# Designing a minibinder against a PadR domain protein

The target was a transcription regulator PadR N-terminal domain-containing protein from an Anaerolineaceae bacterium. Its binding site combined a helical surface with neighboring strands and loops.

Target sequence: MPGRHFNSRMGRGRGMRLRLIDPIILLSLHQEPAHGYSLMEALNKYGLVQIDISVLYRTLHQMEDMGWVTSFQEQESSQGPPRRVYHITTDGENVLAQYISDLEMRKDAMQRIIGDYQEHIKGNHTD

Starting binder, 90 residues long: SARQEFVDSLKSRLSGEQRETFEGQLALAEKEDDPLNVAEYYADFAEKSGLLPAAISEAERLADATSDPEERQLLRGIAANASYAWDKRQ

In silico complex, binder last:
């Protein structure tokens, strides 16, 4: 489930940005229930500005099918039409924890790569 | 069908000229294979016609009422696209 099938097919790093969609959605819903606009803002906050609402809705629909989120229609108010609000489930919280563990491992690898580069430059600097 | 009820509800809110434009959008939507693209066509038309609140309310109401999972997915897709467009205008 994490890393979705197409990531294994790409093999090139172009899919790394897309690997953040699921954890960002689940993290946002772990903090508070939200509707689609708020979730788009959460994606934008982490630099995923090219995701349109149809992709987000497809993702949320799939998460609902998997039991990771549920949704309910908010009652209509004087401030506008009703909105569908999404909530994370216990299963979704477990999936989020796994995503965070995977991200931590990736962060450690990235820090090592950056550090090795910086050490290399220091050594070559005397050349 | 719940999809046809949605269409009829939007038509009832349109002028004659808007109705002709809507019929064009319906023809395009009928050619679409992807329900998400269909939902985008309906939401785009609702936005251009000033009907976003009605489209959201009717799509959600009909999605909650239908027993057909494909119609429910389409109608909730319409509501999601229309809600996003509405919130952007705020």
């Amino acid at each position: 489930m994490p890393g979705r099938h197409f990531n294994s097919r790409m093999g090139r790093g172009r899919g790394m940005r897309l690997r953040l969609i699921d954890p960002i959605i689940l993290l946002s819903l772990h903090q508070e229930p939200a509707h689609g606009y708020s979730l788009m803002e959460a994606l934008n906050k982490y630099g995923l500005v090219q995701i349109d609402i149809s992709v987000l809705y497809r993702t949320l629909h799939q998460m609902e099918d998997m039991g990771w989120v549920t949704s309910f229609q908010e009652q209509e108010s004087s401030q506008g039409p009703p909105r569908r609000v999404y909530h994370i489930t216990t299963d979704g919280e477990n999936v989020l924890a796994q995503y965070i563990s995977d991200l931590e491992m990736r962060k450690d690898a990235m820090q090592r790569i950056i550090g090795d580069y910086q050490e290399h430059i220091k050594g070559n600097h005397t050349d | 069908s719940a999809r046809q009820e949605f269409v009829d509800s939007l038509k009832s809110r349109l002028s004659g000229e808007q109705r002709e434009t809507f019929e064009g959008q319906l023809a395009l939507a009928e050619k679409e294979d992807d329900p998400l693209n269909v939902a985008e066509y309906y939401a785009d038309f609702a936005e251009k016609s000033g009907l976003l609140p009605a489209a959201i309310s009717e799509a959600e109401r009909l999605a909650d009422a239908t027993s057909d999972p494909e119609e429910r997915q389409l109608l909730r897709g319409i509501a999601a696209n229309a809600s996003y467009a509405w919130d952007k205008r705020q």

In the starting complex, binder helix 5 lay against target Tyr37, Ile53, Tyr57 and His61. Helix 4 reached target Pro81 and Arg84, while helix 3 met target Ser54, Tyr57 and Arg58. All structures and outcomes here were computed, and none was tested experimentally.

Each variant was made from the current lead, initially the starting binder, and its replacements were carried forward only if it became the new lead.

## 1. Leu36Met

With Leu36Met, the binder was predicted to grip the target about as well as before. Leu36, in helix 3, had rested against target Tyr57 and Arg58. The variant could not be placed reliably on the target, so the methionine's contacts were unknown.

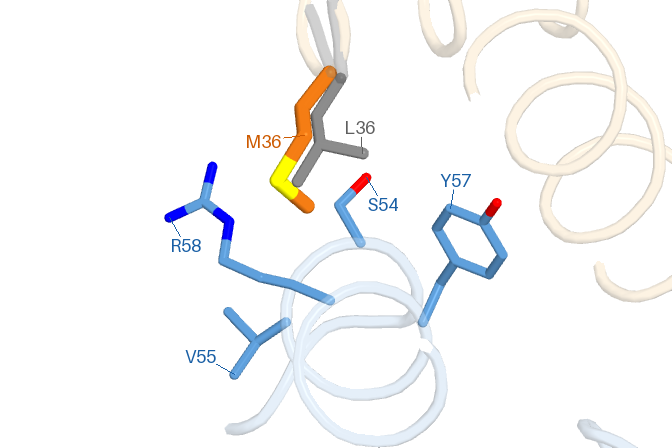
Leu36Met, overlaid on the earlier pose near target Ser54, Tyr57 and Arg58, with the old side chain gray, the new one orange and target residues blue. In every panel, a dashed line is a polar contact in that particular model; the text follows the consensus of the predictions, so the two can differ.

## 2. Ala80Phe

For the Ala80Phe variant, predicted affinity improved greatly, making it the current lead. Ala80, in helix 5, had touched only target Tyr57. Phenylalanine also reached target Gly36, Ile53, Leu56, Leu60 and Tyr86. Its ring probably filled a hydrophobic pocket that a methyl group had left mostly empty, outweighing a lost salt bridge between binder Asp64 and target Arg84.

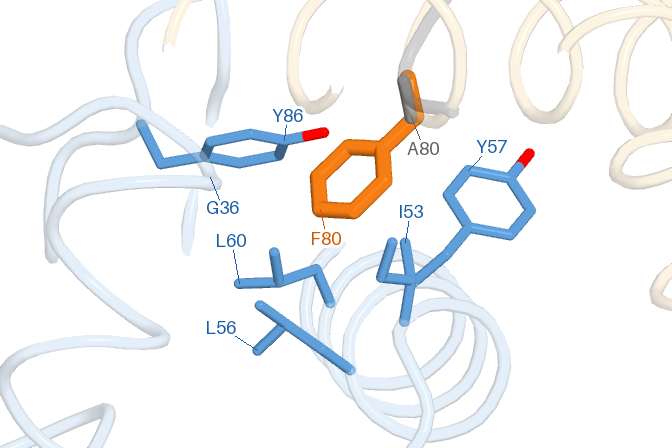
Ala80Phe among target Gly36, Ile53, Leu56, Tyr57, Leu60 and Tyr86.

## 3. Ile56Trp + Asn81Leu

Ile56Trp + Asn81Leu was predicted to strengthen binding, and both replacements were kept. In helix 4, tryptophan preserved isoleucine's contact with target Pro81 and extended to target Arg83. In helix 5, leucine settled against target Ile53, which asparagine had only grazed. Both plausibly buried more nonpolar surface, but their contributions could not be separated.

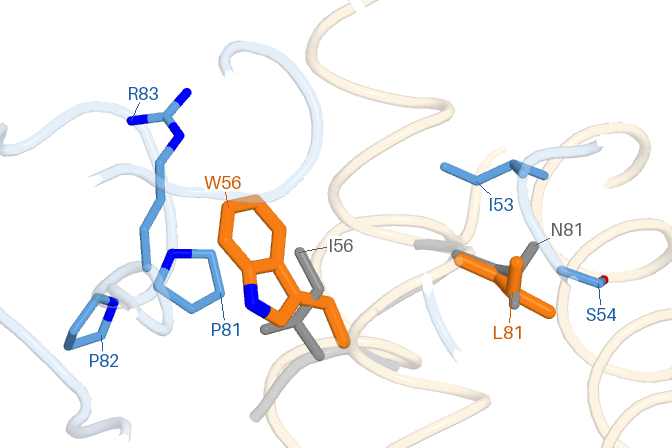
Ile56Trp + Asn81Leu with target Ile53, Ser54, Pro81, Pro82 and Arg83.

## 4. Gln4Arg

With Gln4Arg present, the binder's hold was expected to stay about the same. Neither side chain at this helix 1 position made lasting contact with the target, which probably explained why the added charge mattered little.

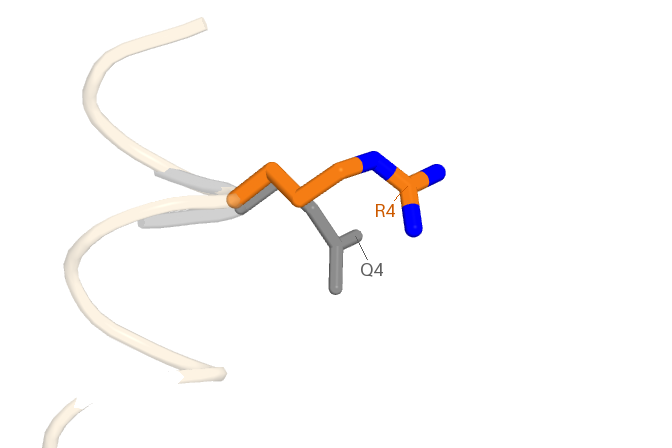
Gln4Arg, with no target residue near enough to be drawn.

## 5. Ser57Ala

Once the binder acquired Ser57Ala, the modelled complex was about as stable as before. Serine and alanine at this helix 4 position both touched target Pro81, suggesting that the hydroxyl group was dispensable.

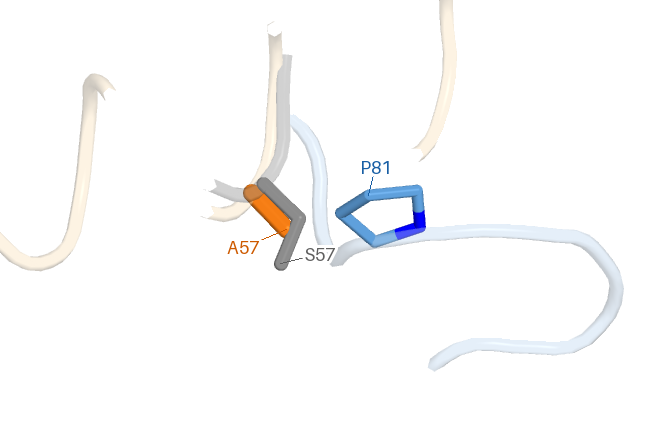
Ser57Ala beside target Pro81.

## 6. Gly77Phe + Asp87Phe

With Gly77Phe + Asp87Phe, the predicted grip was far worse. In helix 5, the backbone of Gly77 had hydrogen-bonded to target Tyr57; Phe77 instead pressed against target Ser54 and Tyr57. Phe87 touched target Arg83 but lost aspartate's salt bridge to it, along with the contact with target Tyr37. Crowding at the former glycine, the lost charge pairing, or both could have been responsible.

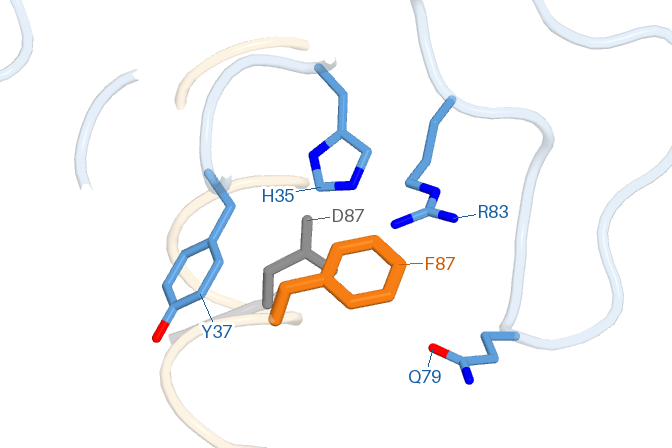
Asp87Phe near target His35, Tyr37, Gln79 and Arg83.

## 7. Glu60Asp

For the Glu60Asp variant, computed affinity declined. Both acids at this helix 4 position contacted target Gln73 and formed a salt bridge with target Arg84, so the contacts did not explain the decline. The shorter aspartate may have made the same interactions with poorer geometry.

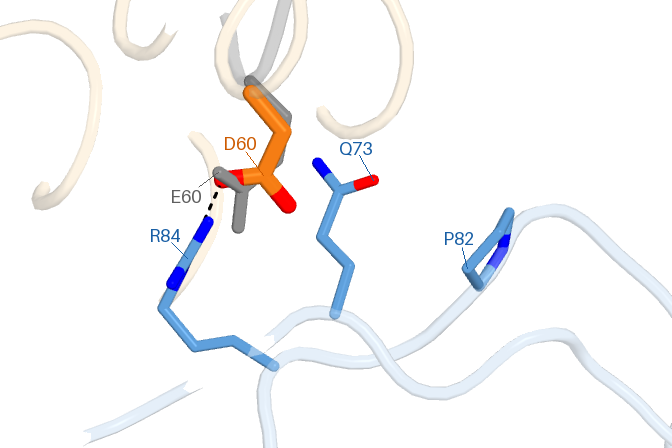
Glu60Asp with target Gln73, Pro82 and Arg84.

## 8. Trp56Ile + Phe80Ala

Trp56Ile + Phe80Ala was predicted to weaken binding sharply. Both replacements restored starting residues. Ile56 kept target Pro81 but no longer reached target Arg83, while Ala80 gave up the pocket and touched only target Tyr57. The loss agreed with variants 2 and 3, although it did not show what each ring contributed.

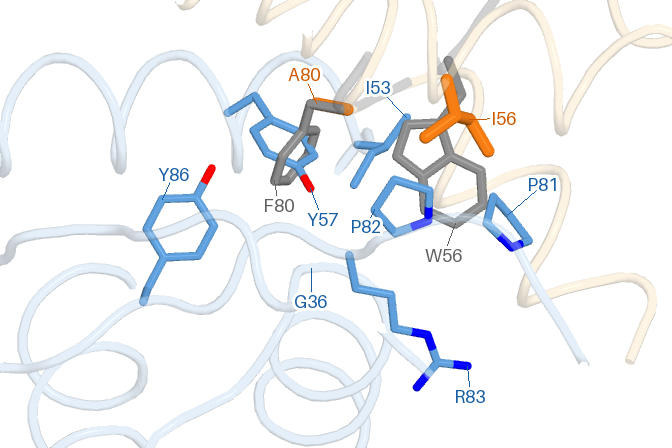
Trp56Ile + Phe80Ala near target Ile53, Tyr57, Pro81, Arg83 and Tyr86.

## 9. Tyr84Phe

With Tyr84Phe in place, the predicted hold was essentially unchanged. Like tyrosine, phenylalanine at this helix 5 position lay against target Tyr37, Met40 and Ile53, and it also touched target Gly36. The shared ring, rather than the hydroxyl, appeared to supply the packing.

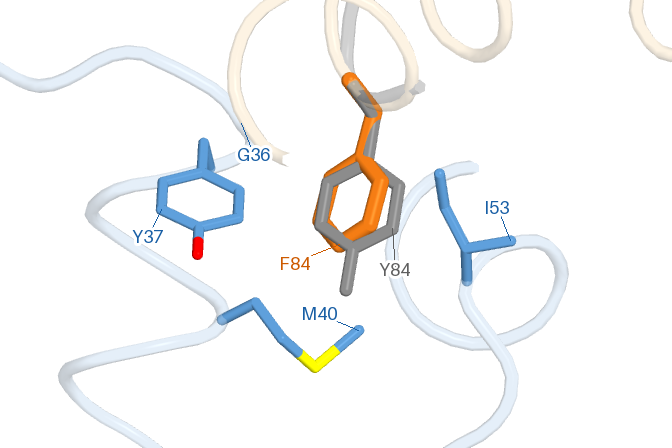
Tyr84Phe against target Gly36, Tyr37, Met40 and Ile53.

## 10. Arg76Tyr

When the binder acquired Arg76Tyr, the modelled complex became far less stable. Arg76, in helix 5, had lain against target Arg84 despite their shared positive charge. Tyrosine kept that contact and removed the apparent repulsion, so the contacts did not account for the loss. A close pair of like charges was thus an unreliable sign that a residue needed replacing.

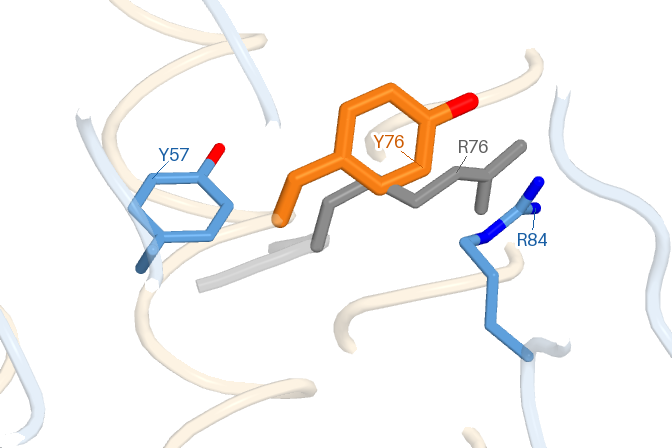
Arg76Tyr beside target Tyr57 and Arg84.

## 11. Glu40Asn

With Glu40Asn, the binder was predicted to grip about equally well. Glu40, in helix 3, had hydrogen-bonded to target Ser54 while sitting near the negative charge of target Asp52. Asparagine made no persistent target contact. Losing an attraction and a repulsion together may have roughly cancelled out.

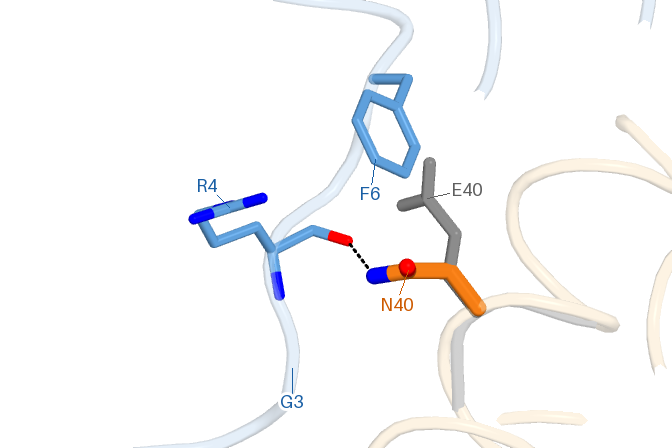
Glu40Asn, with the earlier binder overlaid on the new pose, near target Gly3, Arg4 and Phe6.

## 12. Gln73Tyr

For the Gln73Tyr variant, predicted affinity improved, and it became the current lead. Binder Gln73, in helix 5, had touched and hydrogen-bonded to target His61, with its backbone bonded to target Tyr57. Tyrosine gave up the His61 hydrogen bond but kept the backbone bond and packed against both target rings. Broader aromatic contact probably explained the gain, perhaps helped by binder Arg76 regaining contact with target Tyr57.

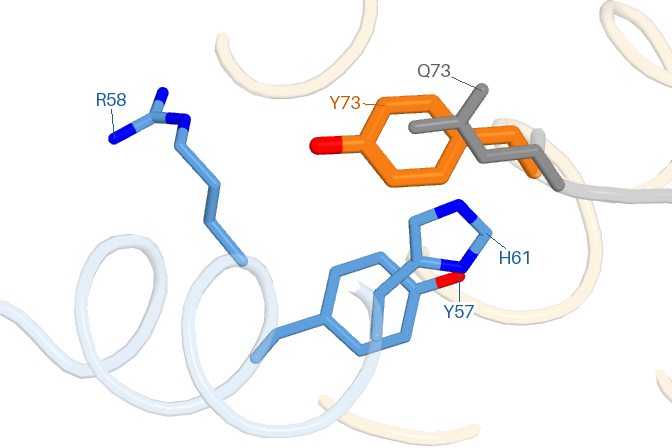
Gln73Tyr with target Tyr57, Arg58 and His61.

## 13. Tyr73Gly + Tyr84Arg

Tyr73Gly + Tyr84Arg was predicted to weaken binding severely. The complex was too uncertain for new contacts to be assigned. Glycine removed the ring that had met target Tyr57 and His61, and arginine introduced a charge where tyrosine had covered target Tyr37, Met40 and Ile53. Either change could have been costly.

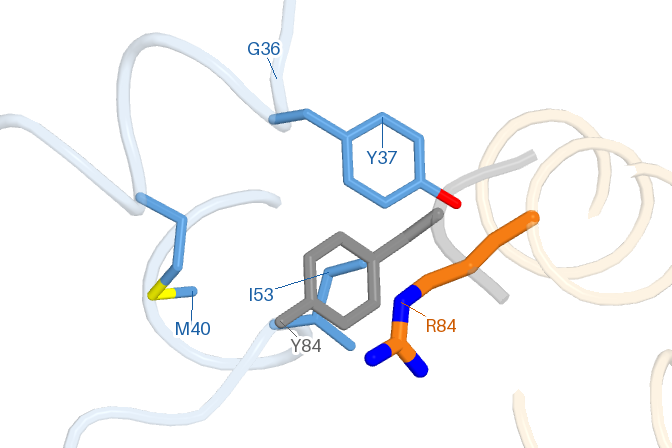
Tyr84Arg with target Gly36, Tyr37, Met40 and Ile53.

## 14. Tyr73Asn + Asp87Arg

With Tyr73Asn + Asp87Arg present, the hold was expected to loosen greatly. Asn73 retained the backbone bond to target Tyr57 and contact with target His61, but traded ring packing on Tyr57 for another hydrogen bond. Arg87 still touched target Tyr37, yet set a positive charge beside target Arg83, formerly a salt bridge partner. Reduced packing and repulsion were both plausible causes.

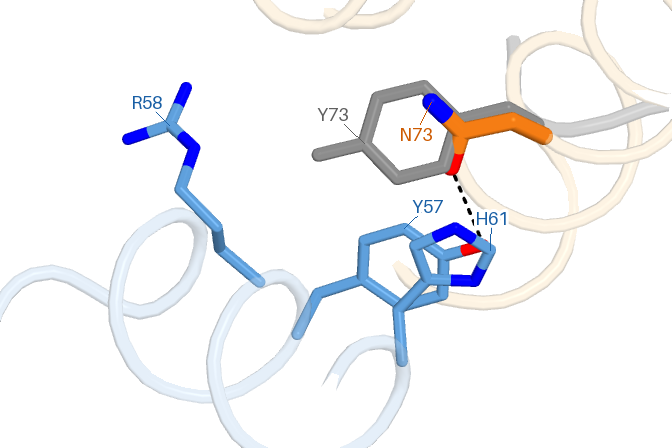
Tyr73Asn near target Tyr57, Arg58 and His61.

## 15. Glu40Leu

After the binder acquired Glu40Leu, the computed stability of the complex was about the same. Like asparagine earlier, leucine lost both the hydrogen bond to target Ser54 and the like-charge pairing with target Asp52, and formed no consistent contact. The position appeared to contribute little overall.

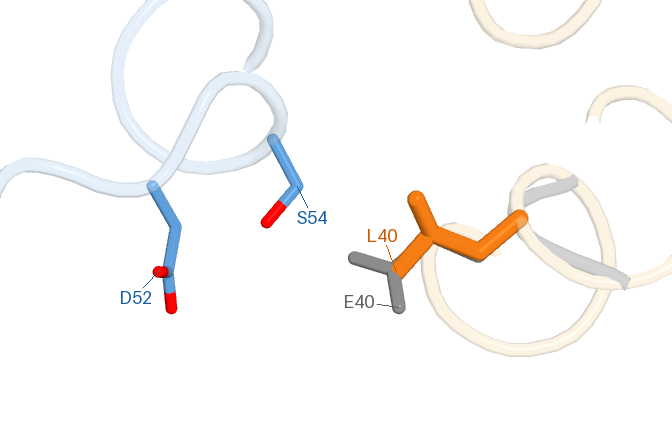
Glu40Leu near target Asp52 and Ser54.

## 16. Leu81Ile

With Leu81Ile, the predicted grip was much as before. In the current lead, Leu81 only brushed target Ile53 and Ser54, whereas isoleucine rested more fully on Ile53. These similarly sized nonpolar side chains seemed interchangeable, and leucine was retained.

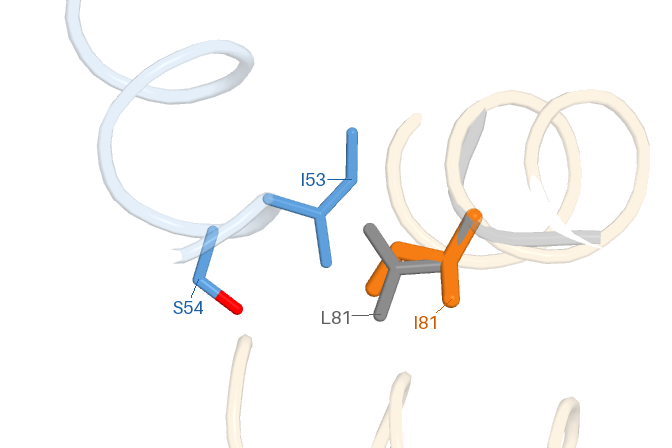
Leu81Ile beside target Ile53 and Ser54.

## The final design and its lessons

The best design was variant 12, which carried Ile56Trp + Gln73Tyr + Ala80Phe + Asn81Leu and was predicted to bind far better than the starting binder, with a confidently modelled interface.

Final sequence: SARQEFVDSLKSRLSGEQRETFEGQLALAEKEDDPLNVAEYYADFAEKSGLLPAAWSEAERLADATSDPEERYLLRGIAFLASYAWDKRQ

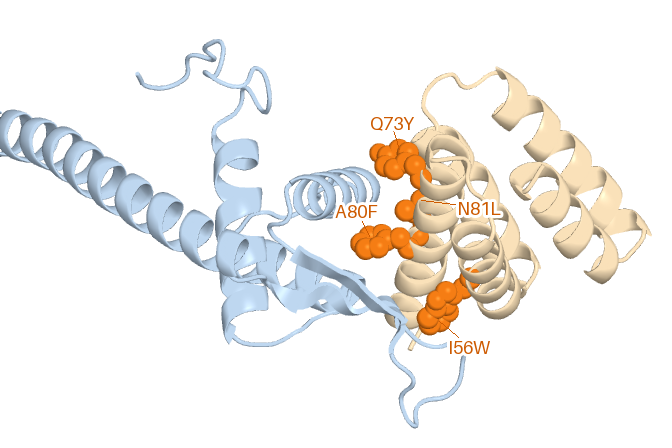
The final complex, with the target pale blue, the binder pale orange and side chains that differ from the start as orange spheres.

The predictions chiefly favored aromatic side chains along binder helix 5. Single replacements supported Phe80 in the pocket lined by target Ile53, Leu56, Leu60 and Tyr86, and binder Tyr73 against target Tyr57 and His61. At binder position 84, either tyrosine or phenylalanine suited target Tyr37 and Met40. Binder Trp56, on target Pro81 and Arg83, and binder Leu81, near target Ile53, were favored as a pair.

Around this core, the predictions favored keeping binder Glu60 over aspartate and Arg76 over tyrosine, both beside target Arg84. Binder positions 4, 40 and 57 tolerated the replacements tried, as did 36, though with an uncertain pose. Evidence from paired replacements, which was less direct, argued against stripping away the binder's interface rings, adding bulk at its Gly77, or giving up the negative charge of its Asp87 opposite target Arg83.